Q: What is the starting design, and how does it sit?

A: It is an 81-residue helical minibinder against an ergosterol biosynthesis protein from Eurotiomycetidae.

Target: MASLYYTSTLICLATTPKHISIGIHHVHKAIDQIPAIPESARGKALAPTTWDFSVGVLGILSLLNYKWATKGGPRTWEESAVIYTWMCTGAVIGWRYFRMKMYPGLGFLWLAPALSVLGMWVG

Starting binder: SEKEKEKDLRITALLAKISFVIFFDDEAEEDNFLIHNVLESDPENKEEIEFRRERLKKRYEEMAKEVIELLKELIEVLKEP

The binder's first helix lies along the target's N-terminal helix, while its second meets the target around Met100 to Pro104. All structures and outcomes here come from computation, with no experimental testing.

Q: What about Leu15Met with Phe24Trp in the binder's first helix? Leu15 touches the target's Thr7, and Phe24 its Ala14, Thr15 and Lys18.

A: Predicted affinity is essentially unchanged, so the starting design stays. Methionine also reaches the target's Ser3 and Leu4, while tryptophan keeps the same partners. The added contacts bring no evident gain.

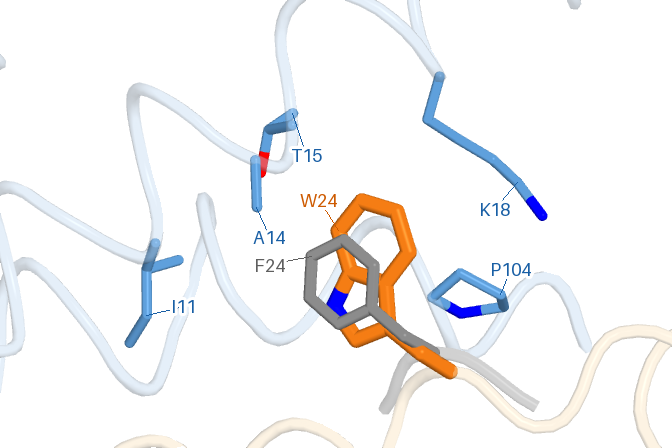
Phe24Trp near target Ala14, Thr15 and Lys18, with the old side chain gray, the new orange and the target blue. Throughout, dashed lines are the polar contacts of just the one model drawn; only those that persist from model to model count as bonds in the text.

Q: And Asp8Asn, Ile11Val and Thr12Asp? All three original residues contact target Ser3, Asp8 and Thr12 through hydrogen bonds. Ile11 also touches target Met1, and Thr12 target Tyr6.

A: This variant is a much poorer predicted binder, with no reliable placement on the target. Aspartate may be unwelcome beside that tyrosine ring, though any of the replacements could be responsible.

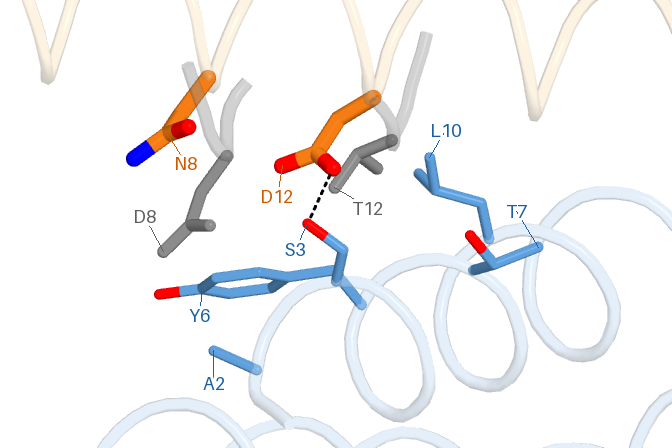
Thr12Asp and Asp8Asn near target Ser3 and Tyr6.

Q: How do Leu15Ile, Ala16Asn and Phe24Glu fare? Leu15 and Phe24 have their starting contacts, and Ala16 grazes target Thr7 and Leu10.

A: They are expected to reduce affinity, and the binding arrangement becomes uncertain. Trading an aromatic ring for a carboxylate plausibly sacrifices nonpolar packing.

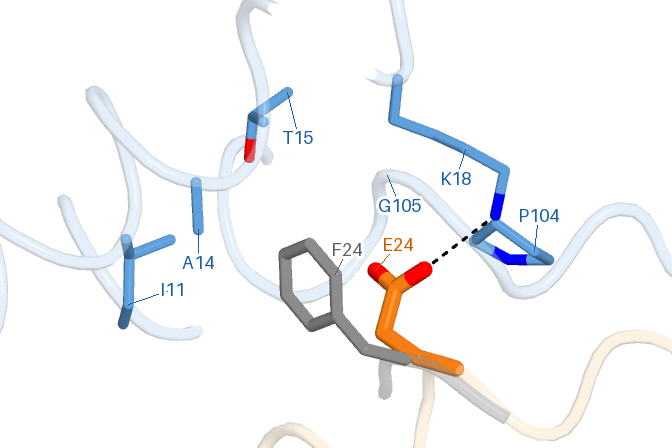
Phe24Glu near target Ala14, Thr15 and Lys18.

Q: What of Ile11Gln, Leu15Met and Glu29Asp? Ile11 and Leu15 lie against the target's first few residues. Glu29, in the second helix, touches target Pro104 and forms a salt bridge with target Lys18.

A: The variant is a better predicted binder and becomes the best design so far. Gln11 hydrogen-bonds to target Ser3, and Met15 spans target Ser3, Leu4 and Thr7. Asp29 keeps the proline contact but loses the salt bridge. A polar partner may suit the serine, though no replacement is isolated.

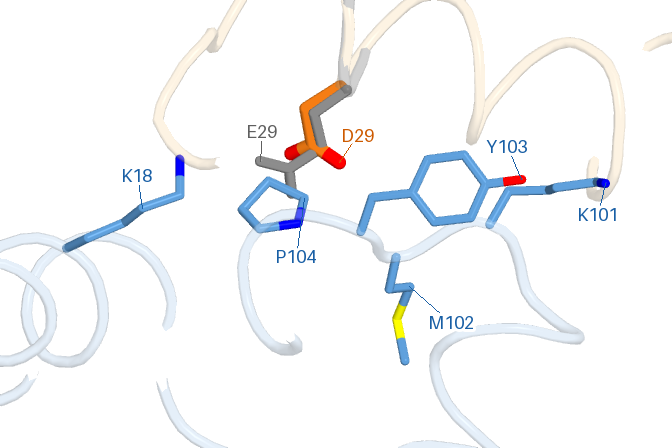
Glu29Asp near target Lys18 and Pro104.

Q: On that design, what do Phe24Trp, Asn32Glu and His36Asn do? Phe24 now touches target Ala14 and Thr15, and Asn32 target Tyr103. His36 rests on target Met100 and Lys101 and hydrogen-bonds to the target's Arg99 backbone.

A: Affinity is expected to fall sharply. Trp24 keeps the same partners and Glu32 adds target Lys101, but Asn36 retains only that lysine. Binder Phe20 also leaves target Leu10. The weakened hold at position 36 may contribute.

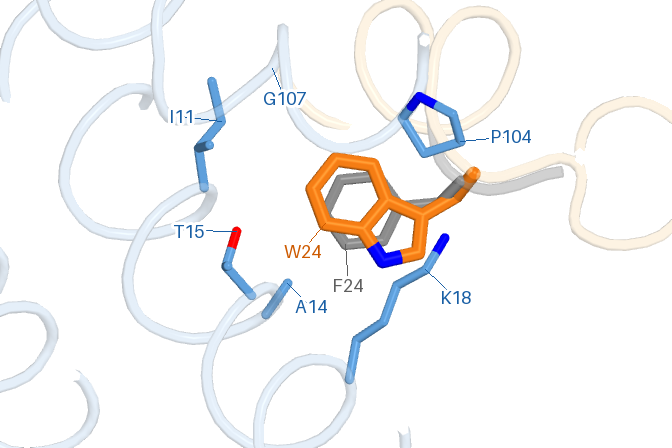
Phe24Trp near target Ala14 and Thr15.

Q: And Phe24Trp with Leu78Phe? Phe24 sits as before, while Leu78, in the third helix, has no lasting target contact.

A: This pair is expected to enhance affinity and is carried forward. Trp24 adds target Lys18 and Pro104, hydrogen-bonding to the proline's backbone, and Phe78 reaches target Met1. Larger rings probably cover more surface, though tryptophan's mixed results suggest that context matters.

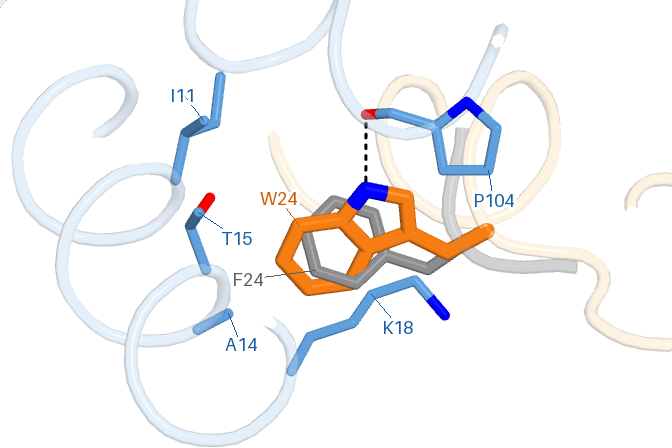
Phe24Trp near target Ala14, Thr15, Lys18 and Pro104.

Q: What about Ser19Ala, Phe20Tyr and Glu73Lys? Ser19 brushes target Thr7, Ile11 and Leu111, Phe20 touches target Ala14, and Glu73 has no steady partner on the target.

A: The result is a better predicted binder, now the best design so far. Ala19 nestles against target Ile11, while Tyr20 and Lys73 make no persistent target contact. Binder Asn32 trades target Tyr103 for a hydrogen bond to the Lys101 backbone, and binder His36 keeps only Lys101. Alanine may suit this nonpolar spot, and it favors helices, but its share is unknown.

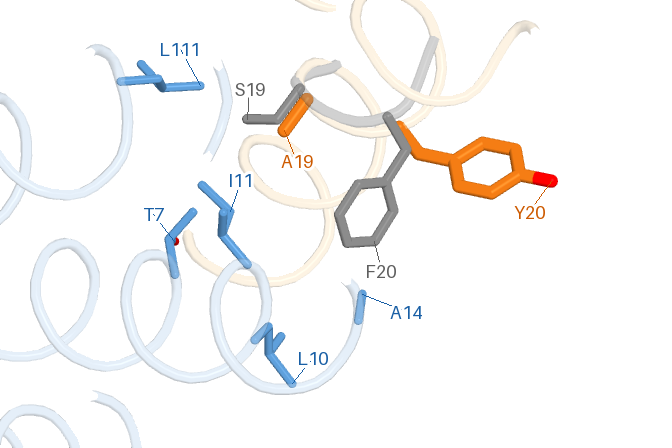
Ser19Ala and Phe20Tyr near target Ile11, Ala14 and Leu111.

Q: How about Asn32Arg and Asn37Leu? These asparagines hydrogen-bond to the target backbone at Lys101 and Met100, respectively.

A: A large reduction in affinity is expected. Arg32 keeps its bond and adds packing on target Lys101 and Tyr103. Leu37 touches target Met100, but its side chain cannot hydrogen-bond, which may leave that backbone unsatisfied.

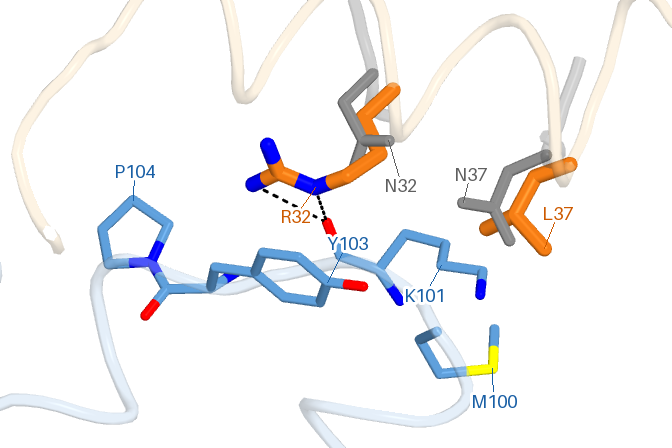
Asn32Arg and Asn37Leu near target Met100, Lys101 and Tyr103.

Q: What if Met15Leu and Asp29Glu restore two starting residues? Met15 covers target Ser3, Leu4 and Thr7, and Asp29 touches target Pro104.

A: That makes a poorer predicted binder. Glu29 regains the salt bridge to target Lys18, but Leu15 misses target Leu4, and binder Asn32 loses its backbone bond. The salt bridge apparently does not make up for the other changes.

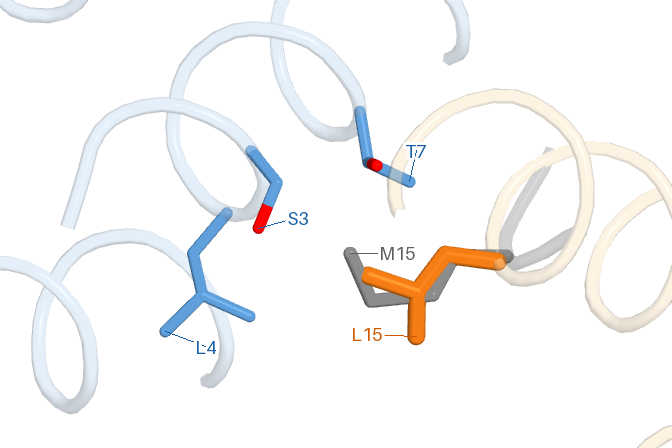
Met15Leu near target Ser3, Leu4 and Thr7.

Q: And Ala16Arg with Asn37Glu? Ala16 skims target Thr7 and Leu10, while Asn37 bonds to the target's Met100 backbone.

A: They are expected to reduce affinity greatly, and no dependable complex emerges. Arginine may crowd the helices, and glutamate lacks asparagine's hydrogen-bond donor.

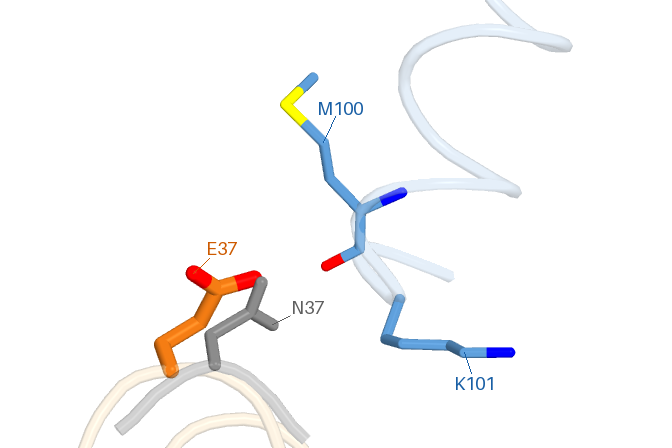
Asn37Glu near target Met100 and Lys101, with the variant overlaid on the earlier design's pose.

Q: What happens with Ala19Leu and Phe23Val? Ala19 touches target Ile11. Phe23 lies against target Pro104, Leu106, Gly107 and Leu111, with a backbone hydrogen bond to target Lys18.

A: This is a far poorer predicted binder whose position is unresolved. Valine probably underfills the ring's site, while leucine may be too bulky at 19.

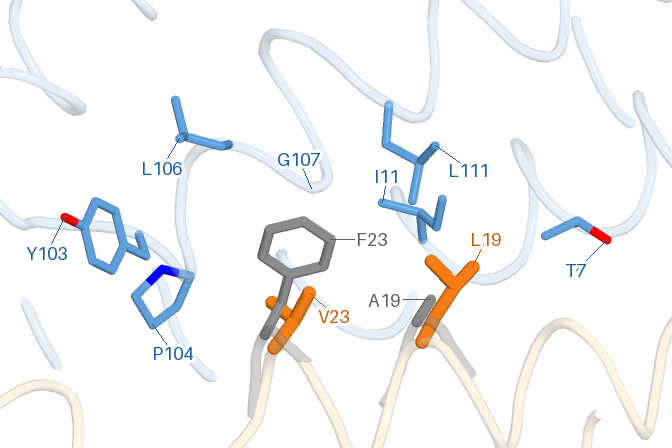
Phe23Val and Ala19Leu near target Ile11, Pro104, Gly107 and Leu111.

Q: What about Met15Leu, Phe23Gln and Asn32Glu? Met15 reaches target Leu4, Phe23 covers the patch around target Gly107, and Asn32 bonds to target Lys101.

A: Expected affinity drops steeply, with no trustworthy pose from which to read contacts. Polar glutamine seems a poor match for that hydrophobic patch.

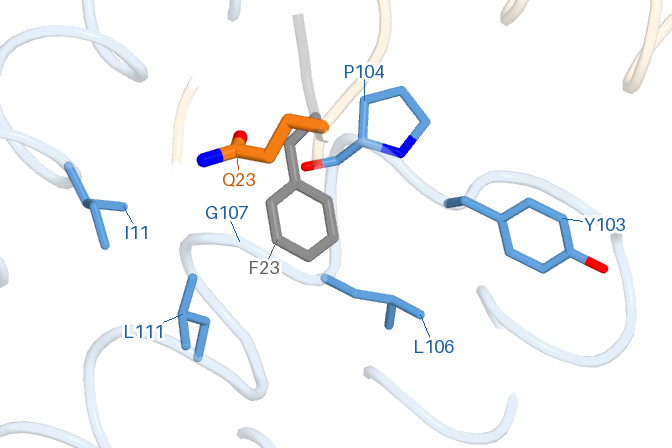
Phe23Gln near target Pro104, Leu106, Gly107 and Leu111.

Q: And Met15Ser, Trp24Gly and Asp26Gln? Met15 spans target Ser3, Leu4 and Thr7, Trp24 covers target Ala14, Thr15 and Lys18, and Asp26 forms a salt bridge with that lysine.

A: The variant is a much poorer predicted binder. Ser15 keeps only target Thr7, and Gly24 and Gln26 lose steady contact. Shedding both packing and a charge pair probably explains it.

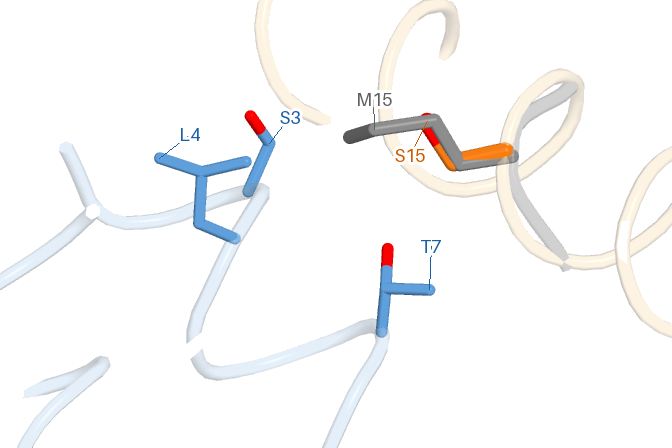
Met15Ser near target Ser3, Leu4 and Thr7.

Q: How do Asp8Glu, Met15Trp and Phe33Gly compare? Asp8 now just grazes target Ala2 and Ser3, Met15 sits as before, and Phe33 rests on target Met102.

A: They should reduce predicted affinity substantially. Glu8 remains peripheral, and Trp15 exchanges target Ser3 for Leu115. Gly33 loses its contact, and both backbone bonds from binder Asn32 and Asn37 disappear. Glycine may loosen the second helix.

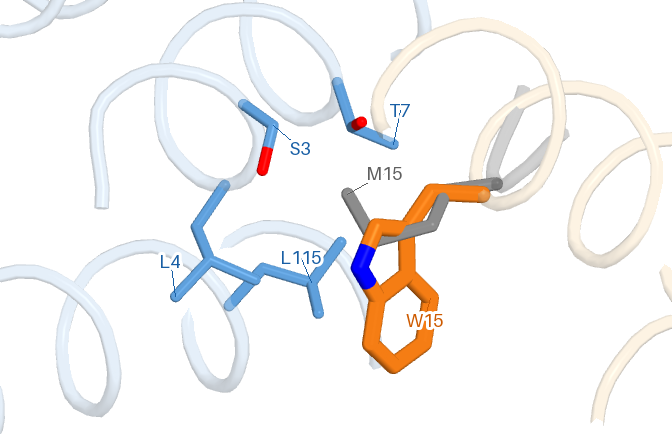
Met15Trp near target Leu4, Thr7 and Leu115.

Q: What of Asp8Gln, Thr12Ala and Phe23Ser? Asp8 is at the interface's edge, Thr12 touches target Tyr6, and Phe23 occupies its hydrophobic patch.

A: A far poorer predicted binder results, without a credible docking arrangement. Small, polar serine would likely leave the patch uncovered.

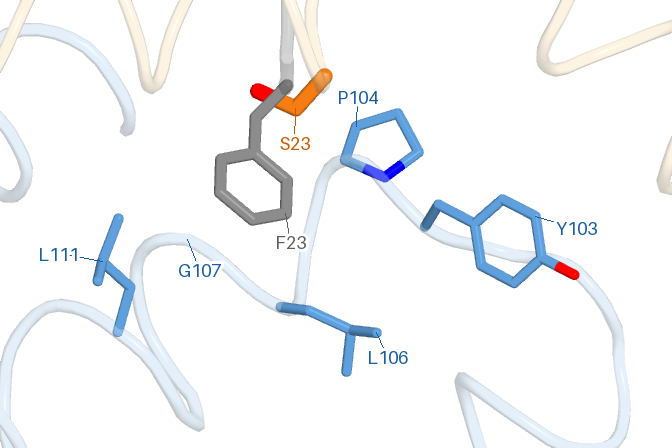
Phe23Ser near target Pro104, Leu106, Gly107 and Leu111.

Q: And Ala19Val, Phe23Tyr and Asp29Tyr? Ala19 meets target Ile11, while Phe23 and Asp29 both touch target Pro104.

A: These are expected to reduce affinity severely, and the placement is again uncertain. Each adds bulk, so crowding is plausible, and a tyrosine hydroxyl at 23 might be buried without a partner.

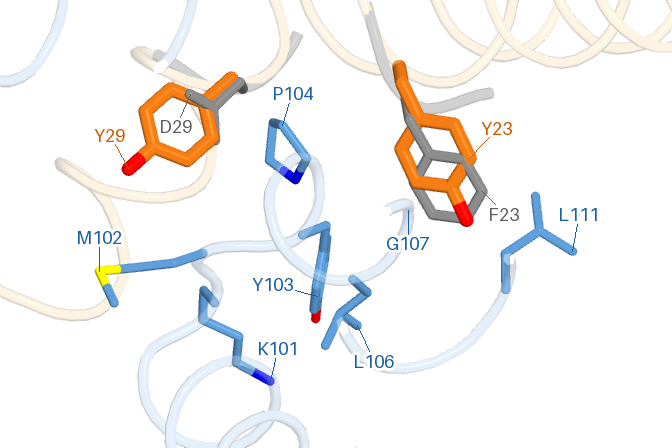
Phe23Tyr and Asp29Tyr near target Pro104, Gly107 and Leu111.

Q: Which design is best overall?

A: The one carrying Ile11Gln, Leu15Met, Ser19Ala, Phe20Tyr, Phe24Trp, Glu29Asp, Glu73Lys and Leu78Phe. It is a far better predicted binder than the start, with a confidently modelled interface.

Final binder: SEKEKEKDLRQTALMAKIAYVIFWDDEADEDNFLIHNVLESDPENKEEIEFRRERLKKRYEEMAKEVIELLKKLIEVFKEP

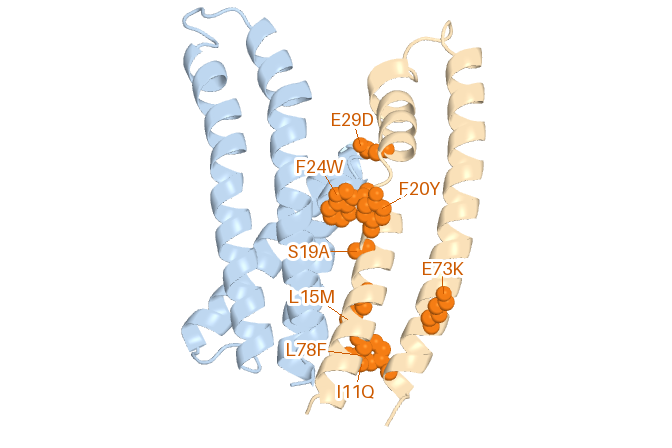
The final complex, with the target pale blue, the binder pale orange and side chains that differ from the start as orange spheres.

Q: What does this target want from a binder?

A: The predictions favor nonpolar packing bordered by polar contacts. In the binder's first helix, that means Gln11 bonding to target Ser3, Thr12 against target Tyr6, flexible Met15 reaching target Leu4, and small Ala19 against target Ile11. Phe23 covers the patch around target Gly107, and Trp24 lies over target Ala14 and Thr15.

In the second helix, they favor acidic Asp26 beside target Lys18, short Asp29 by target Pro104, Phe33 on target Met102 and His36 on target Lys101, with Asn32 and Asn37 bonding to the target's loop backbone. The third helix adds Phe78 on target Met1.

Replacements always came in groups, so individual roles are inferred. Still, the predictions argue against replacing Phe23 or either asparagine, enlarging binder positions 16 or 19, and exchanging interface rings for glycine.